Mutating a minibinder against thioredoxin

The target was thioredoxin from Listeriaceae: MTSIEIKSLEEFQNHMASEELVYVDFWKDNCPNCKMLDLSFQEFNNSAQAEKVKVLKVKLEEMGENFFFEQDIRQTPTLVLYKGGEELTRLNGFIPPNKIEEILEQNA

The starting design was a 93-residue minibinder: DEEEEEEEAYAEAKLKRRKDGKYSVNLEMGYDEDFDFELFRRFSKIFSALMDAPLTAEEVEELFAKLQEVMEEFAKDGGPDEVYTVTFEIEAR

Structure prediction before any mutation:
């Protein structure tokens, strides 16, 4: 899968402007559940479905608390699925790899 | 009706039947950098099965028992650097 570290609002908005399905992983340092979610994505990357989605890694320490508040992110990790900039669903905390794949299939 | 309890391990799992017919699952698990990926795969598979309702109450309890076994293997490898809680709800049929 394509995994991109987002470092600016402009980058984020550019990816949201497309019609593609995009996962956004809102995370931070010192976050055990964030590491667990990373492990889930490592396993998901072995799936054929991984070629069909882009994952944006949005870090609190890089993008700032104001950006997280504007996106209504109240805990980390938060995984949000977007299509054409529209939020389709969001999940908080650890999400197992099979669920990541299932959510993608249900919204493709 | 007895909840499973953590004795001395840094892993604990609790299953609670709610009035609305859902199950509440609370997991407390220690995590460190020497994390075993094979244990992670086993944990994830069971966790995903628990999230894929509908399951009978018996099936939920069986999967939960298996999850507890994996959590006990985590505890065997030593103390974690951090502890976190995973809470989710399951609707049993």
């Amino acid at each position: 899968m394509t995994s991109i570290e987002i470092k600016s609002l402009e980058e984020f908005q550019n990816h949201m402007a497309s019609e593609e399905l995009v996962y956004v992983d809102f995370w931070k340092d010192n976050c055990p559940n964030c590491k667990m979610l990373d492990l889930s994505f490592q396993e998901f990357n072995n799936s054929a479905q991984a070629e069909k989605v882009k994952v944006l890694k949005v870090k609190l320490e890089e993008m700032g608390e104001n950006f997280f508040f504007e996106q209504d992110i109240r805990q980390t990790p938060t995984l949000v699925l977007y299509k054409g900039g529209e939020e389709l669903t969001r999940l908080n905390g650890f999400i197992p790899p099979n669920k990541i794949e299932e959510i993608l299939e249900q919204n493709a | 009706d007895e909840e499973e309890e953590e004795e001395e391990a840094y892993a604990e799992a609790k299953l609670k039947r709610r009035k609305d017919g859902k199950y509440s699952v609370n997991l407390e698990m220690g995590y460190d950098e020497d994390f075993d990926f094979e244990l992670f795969r086993r944990f994830s598979k069971i966790f995903s099965a628990l999230m894929d309702a509908p399951l009978t109450a018996e099936e939920v309890e069986e999967l939960f028992a298996k999850l507890q076994e994996v959590m006990e293997e985590f505890a065997k490898d030593g103390g974690p650097d951090e502890v976190y809680t995973v809470t989710f709800e399951i609707e049993a049929r």

All structures and binding effects here are computed estimates that only experiments could confirm.

Design 1 changed the binder's Y to W at position 31, E to V at 33 and F to A at 47. Loop residue Y31 had touched target K35 and L39, E33 had no steady partner, and F47, in the first helix, had rested on target F94 and P96. The variant ranked about level with the start, which remained the running best. W31 kept only L39, V33 stayed clear and A47 grazed its old partners. Binder V86 newly met target M36 and F94, perhaps offsetting the losses.

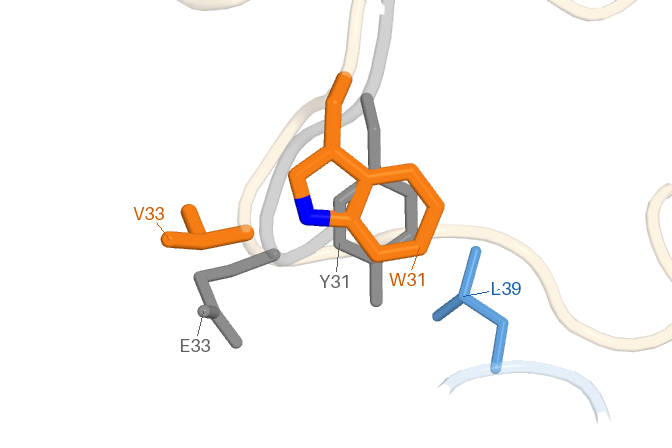
Y to W at 31 and E to V at 33 near target L39, with the old binder overlaid on the new pose, old side chains gray, new ones orange and target residues blue. Each close-up shows one of several predicted models, with close polar atoms joined by dashes; the text counts only contacts that most of the models share.

Design 2 made F to Y at position 40 and E to P at 82. F40, in the first helix, had nestled among target M36, L39, S40 and F94, while loop residue E82 lay against target P32. It ranked worse, and no reliable complex emerged. A hydroxyl may be costly in such oily surroundings, though proline could also have strained the loop.

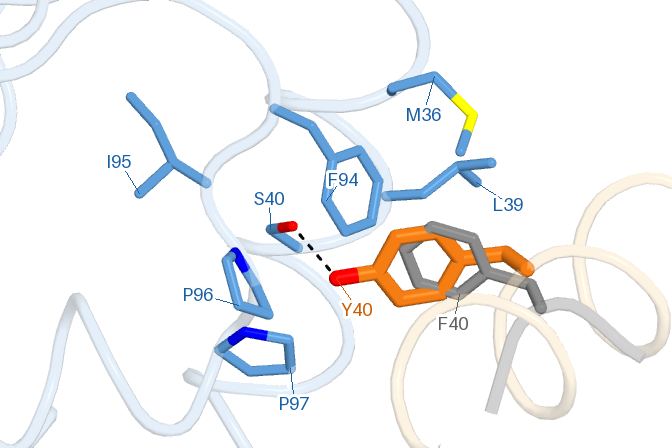
F to Y at 40, with target M36, L39, S40 and F94.

Design 3 combined Y to L at position 31, beside target K35 and L39, with S to V at 48, a helix position touching target P96 and N98. It scored below the running best, with its placement uncertain. Valine lacks serine's hydroxyl and suits helices poorly, which may have mattered, but the two mutations were not separated.

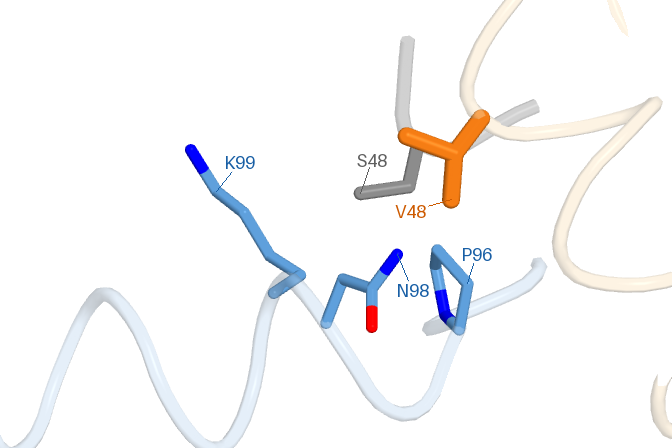
S to V at 48, with target P96, N98 and K99.

Design 4 carried F to M at position 37, F to H at 43 and E to D at 82. In the first helix, F37 had touched target L39 and F43 had covered target M36 and F94, while E82 met target P32. The predicted effect was negative. No dependable pose was found, possibly because polar histidine matched the hydrophobic M36 and F94 poorly.

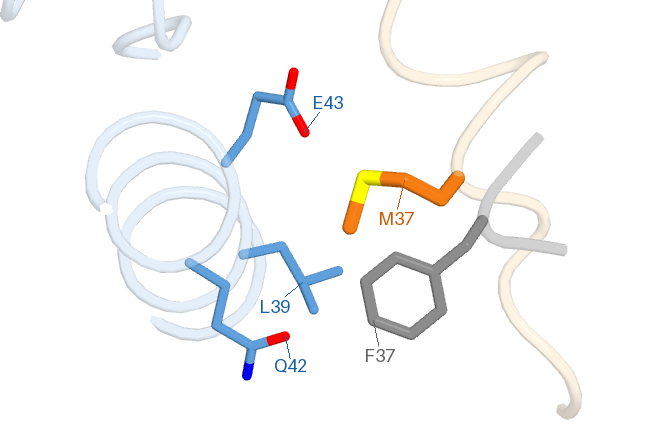
F to M at 37, with target L39, Q42 and E43.

In design 5 the mutations were F to M at position 47, M to A at 51 and Y to S at 84. F47 had contacted target F94 and P96, M51 had reached P96, and Y84, in the third strand, had leaned on target N33. The variant underperformed in silico and could not be placed reliably. Shortening both 51 and 84 may have removed support from opposite ends of the interface.

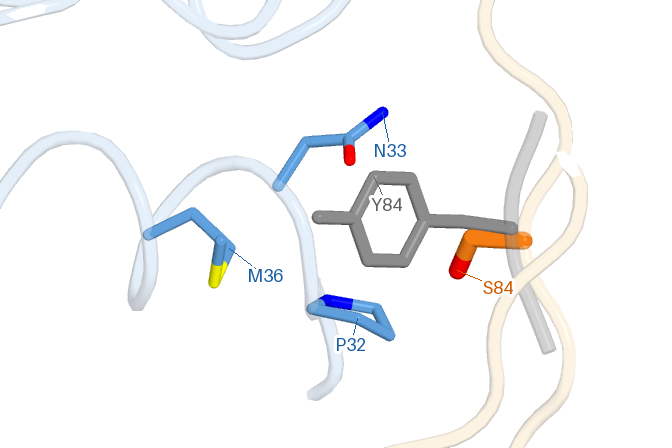
Y to S at 84, overlaid on the earlier pose, with target P32, N33 and M36.

Design 6 paired F to L at position 37, against target L39, with F to Y at 40, amid target M36, L39, S40 and F94. This was computed to be unfavorable, and the binding mode was unresolved. A second loss involving Y40, with a different companion, added suspicion to the hydroxyl.

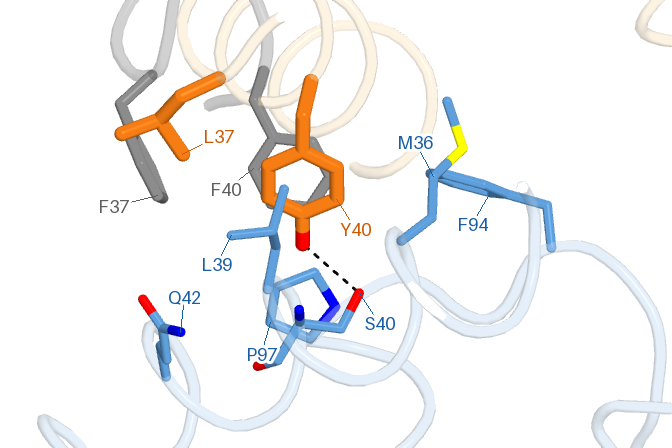
F to Y at 40 and F to L at 37, with target M36, L39, Q42 and F94.

Design 7 introduced Y to E at position 31 and D to I at 52. Y31 had touched target K35 and L39, and loop residue D52 had sat near the like charge of target E102. It ranked worse, without a trustworthy pose. Any relief of repulsion was apparently insufficient, perhaps because glutamate offered little nonpolar surface at 31.

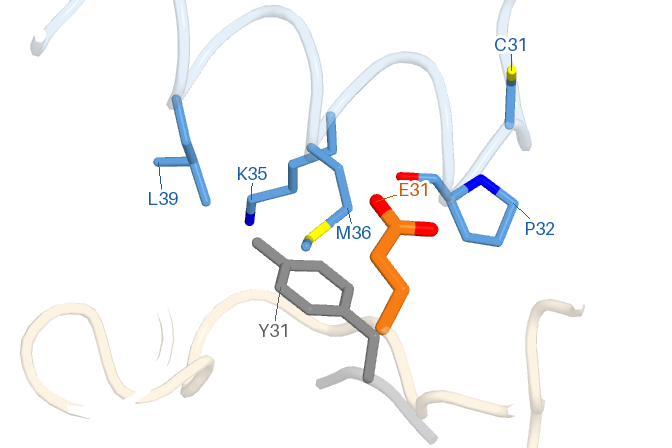
Y to E at 31, overlaid on the earlier pose, with target P32, K35, M36 and L39.

Design 8 made F to P at position 35, F to L at 40 and E to R at 82. Target L39 had been touched by both loop residue F35 and the centrally placed F40, and target P32 by E82. The result scored below the running best, and its docking was doubtful. Removing both rings may have left L39 poorly covered.

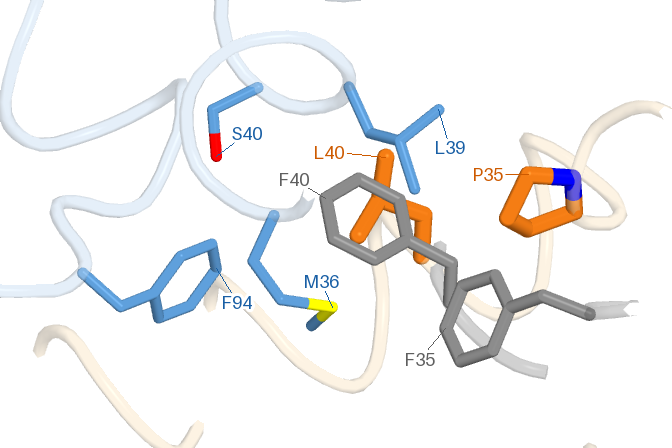
F to L at 40 and F to P at 35, with target M36, L39, S40 and F94.

Design 9 tried F to Y at position 40, facing target M36, L39, S40 and F94, with D to S at 52, near target E102. The predicted effect was negative, with no convincing complex. Since removing a like charge should do little harm at the interface, tyrosine was the likelier cause.

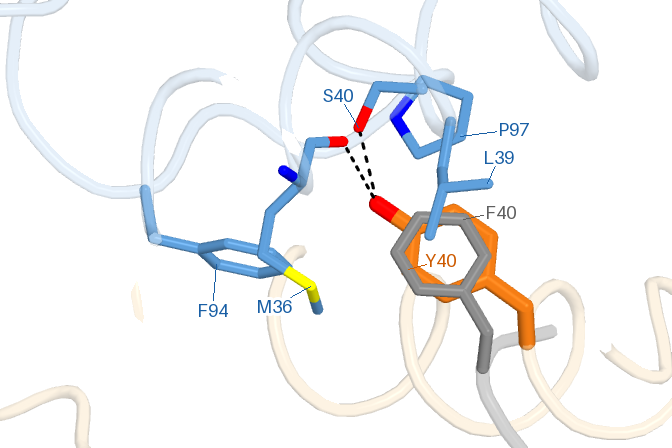
F to Y at 40, with target M36, L39, F94 and P97.

Design 10 changed F to N at position 37, F to W at 43 and E to F at 82. The old residues had touched target L39, the M36 and F94 pair, and P32, respectively. It underperformed in silico and had no well-defined pose. Tryptophan may have been too bulky at 43, though either other mutation could have been responsible.

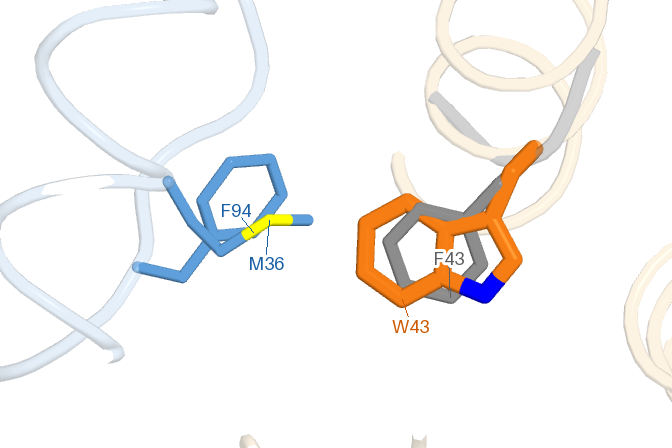
F to W at 43, with target M36 and F94.

Design 11 made K to R at position 16, T to M at 85 and V to A at 86. K16, in the first strand, had no lasting target contact, while T85 and V86, in the third, only brushed target N33. It ranked better and became the running best, carrying all three forward. M85 formed a backbone hydrogen bond to N33, whereas R16 and A86 had no steady partners. Because that bond used the main chain, the gain may have come from how the strand settled.

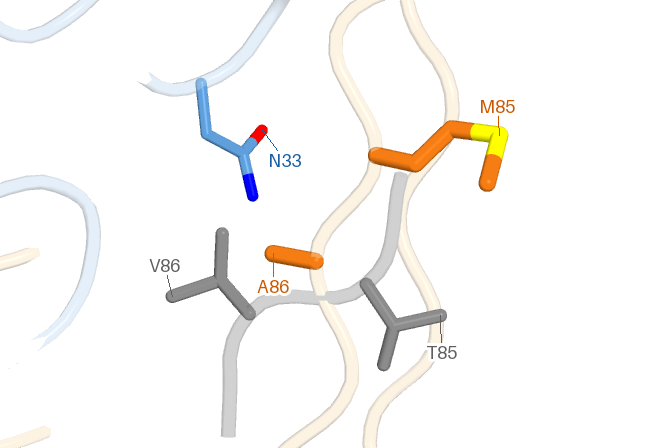
T to M at 85 and V to A at 86, with target N33.

Design 12 combined F to W at position 40 with S to E at 44. F40 now reached target P97 as well as M36, L39, S40 and F94, and S44, one helical turn along, skimmed target F94 and P96 through N98. The variant scored far below the running best, with no credible pose. Both replacements were larger and may have crowded the helix away, with glutamate also bringing charge to a mostly nonpolar surface.

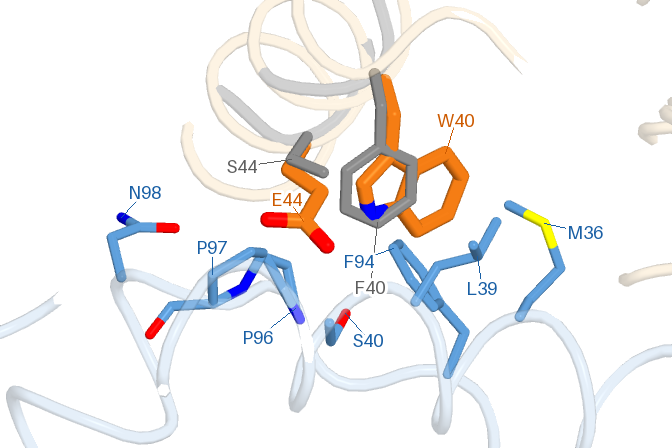
F to W at 40 and S to E at 44, overlaid on the earlier pose, with target M36, L39, F94 and P97.

Design 13 carried Y to F at position 31, F to Y at 37 and Y to R at 84. In the running best, Y31 touched target K35, F37 grazed target L39, Q42 and E43, and Y84 lay across target N33, M36 and F94. It was computed to be unfavorable. F31 met target M36 and L39, while Y37 rested on E43 and hydrogen bonded to the backbone of L39 and E43. However, R84 only brushed target P32 and N33, and the bond from binder M85 to N33 disappeared. Loosening the strand probably outweighed the gains.

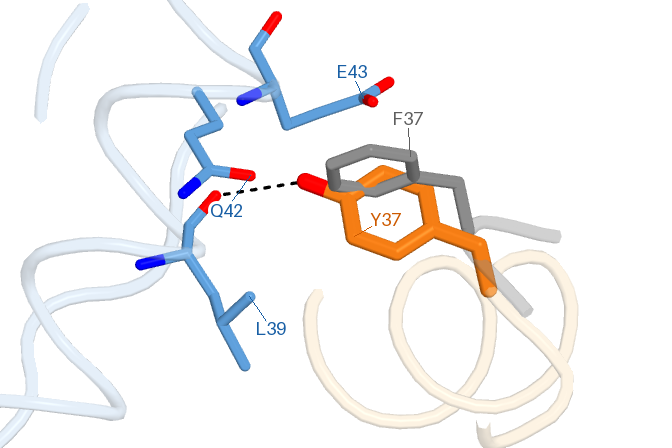
F to Y at 37, with target L39, Q42 and E43.

Design 14 altered the first helix with F to N at position 40, R to M at 41 and F to L at 43. F40 and F43 had shared target M36 and F94, and R41 had formed a salt bridge with target E43. It ranked far worse and could not be positioned with confidence. Losing both rings and the charge pairing likely stripped away the main grip.

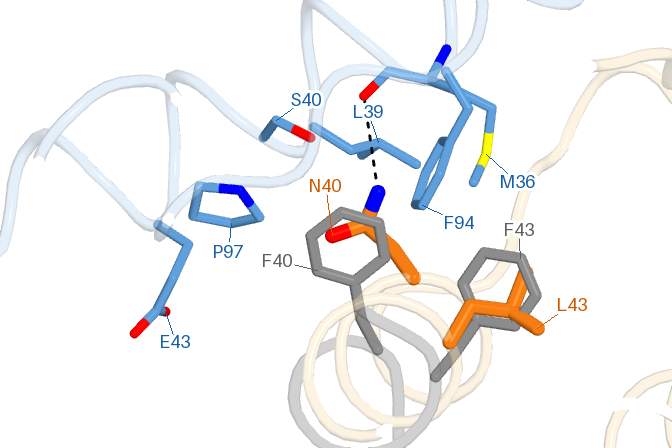
F to N at 40 and F to L at 43, with target M36, L39, E43 and F94.

Design 15 made F to Y at position 40, F to N at 47 and F to L at 74. F40 had occupied the patch around target M36 and F94, F47 had covered target F94 and P96, and F74, in the second helix, had lightly touched M36. The predicted effect was strongly negative, and the pose was indeterminate. New polar groups flanking F94 were a plausible cause.

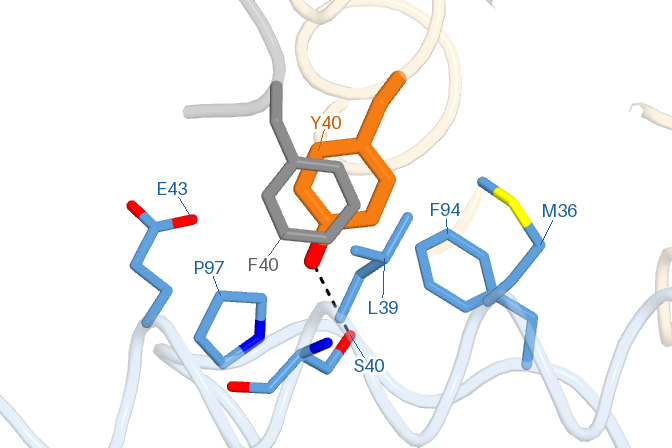
F to Y at 40, with target M36, L39, S40 and F94.

Design 16 introduced E to N at position 82, which had only glanced off target K35, and A to D at 86, which had no steady partner. It outperformed the running best by a wide margin in silico and replaced it, with both mutations kept. N82 hydrogen bonded to K35, and D86 lightly touched target F94. The shorter amide may have met lysine with better geometry, but its contribution could not be separated from that of D86.

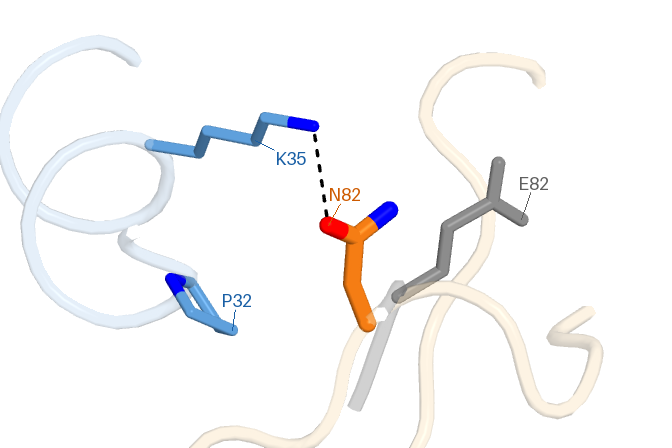
E to N at 82, with target P32 and K35.

Design 17 changed S to R at position 48, D to N at 52 and M to K at 85. S48 had touched target P96 and hydrogen bonded to target N98, D52 remained near target E102, and M85 held its backbone bond to target N33. It was computed to be highly unfavorable, yielding no reliable complex. Arginine may not have fitted where serine did. Lysine could in principle keep a backbone bond, so its role was unclear.

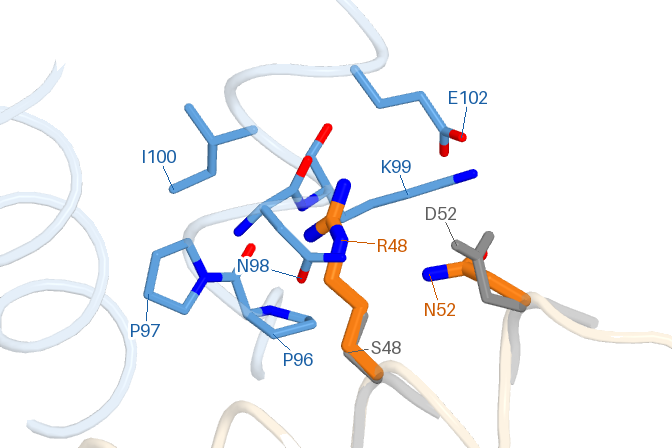
S to R at 48 and D to N at 52, overlaid on the earlier pose, with target P96, N98, K99 and E102.

Design 18 made Y to L at position 31, S to A at 44 and F to M at 47. Y31 had touched target P32, K35 and M36 and hydrogen bonded to the P32 backbone. S44 had met target P97, and F47 had covered target F94 and P96. It scored above the running best, and all three mutations were kept. L31 retained the same neighbors without the bond, A44 and M47 rested on F94, and binder D86 gained a hydrogen bond to the F94 backbone. A closer fit around F94 may explain the gain. L31 and M47 had each appeared in losing designs, so their companions or the altered background probably mattered.

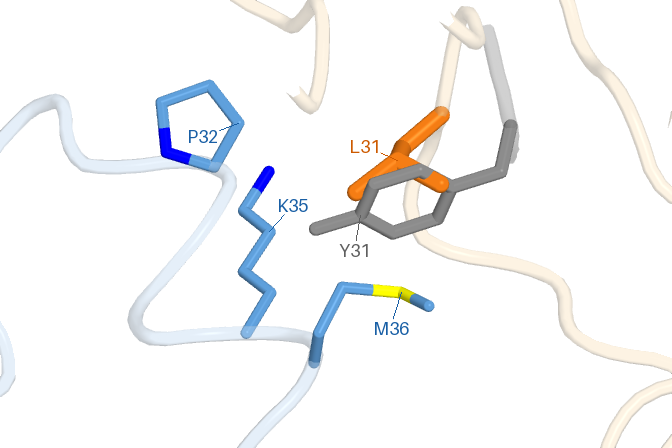
Y to L at 31, with target P32, K35 and M36.

Design 18 was the best overall, ranking far better than the start with a confidently predicted interface. Its sequence was: DEEEEEEEAYAEAKLRRRKDGKYSVNLEMGLDEDFDFELFRRFAKIMSALMDAPLTAEEVEELFAKLQEVMEEFAKDGGPDNVYMDTFEIEAR

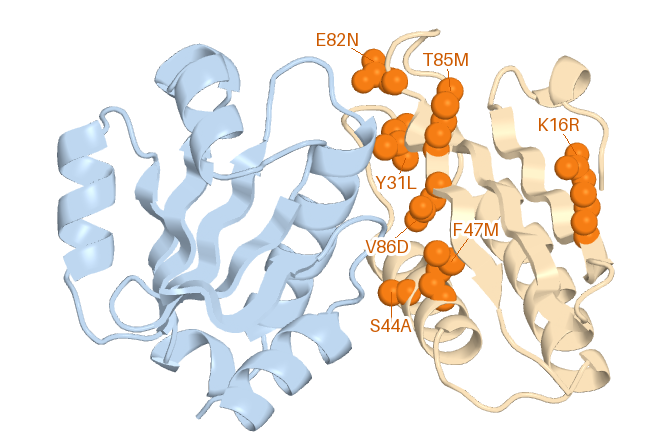
The final complex, with the target pale blue, the binder pale orange and side chains that differ from the start as orange spheres.

The predictions favored a nonpolar binder face over target M36, L39, F94 and P96. Phenylalanines at binder positions 40 and 43 formed its center, supported by M29, F35, F37, M51 and F74. Leucine at 31, a small alanine at 44 and methionine at 47 completed it, although positions 31 and 47 tolerated some variation.

Around the rim, the predictions favored well-placed polar partners: binder R41 for target E43, S48 for target N98, and D86 for the backbone of target F94. Binder Y84 covered target N33 and M36 beside the backbone bond from M85 to N33. Asparagine at 82 arrived with a large predicted gain, though its bond to target K35 was not among the final contacts.

The mutations to avoid, by these predictions, were replacements of F40, F43 or Y84 and larger side chains at 44 or 48. No design that removed the charge at 52 ranked better either. Since mutations always came in groups, these preferences remained inferences, best supported for phenylalanine at 40.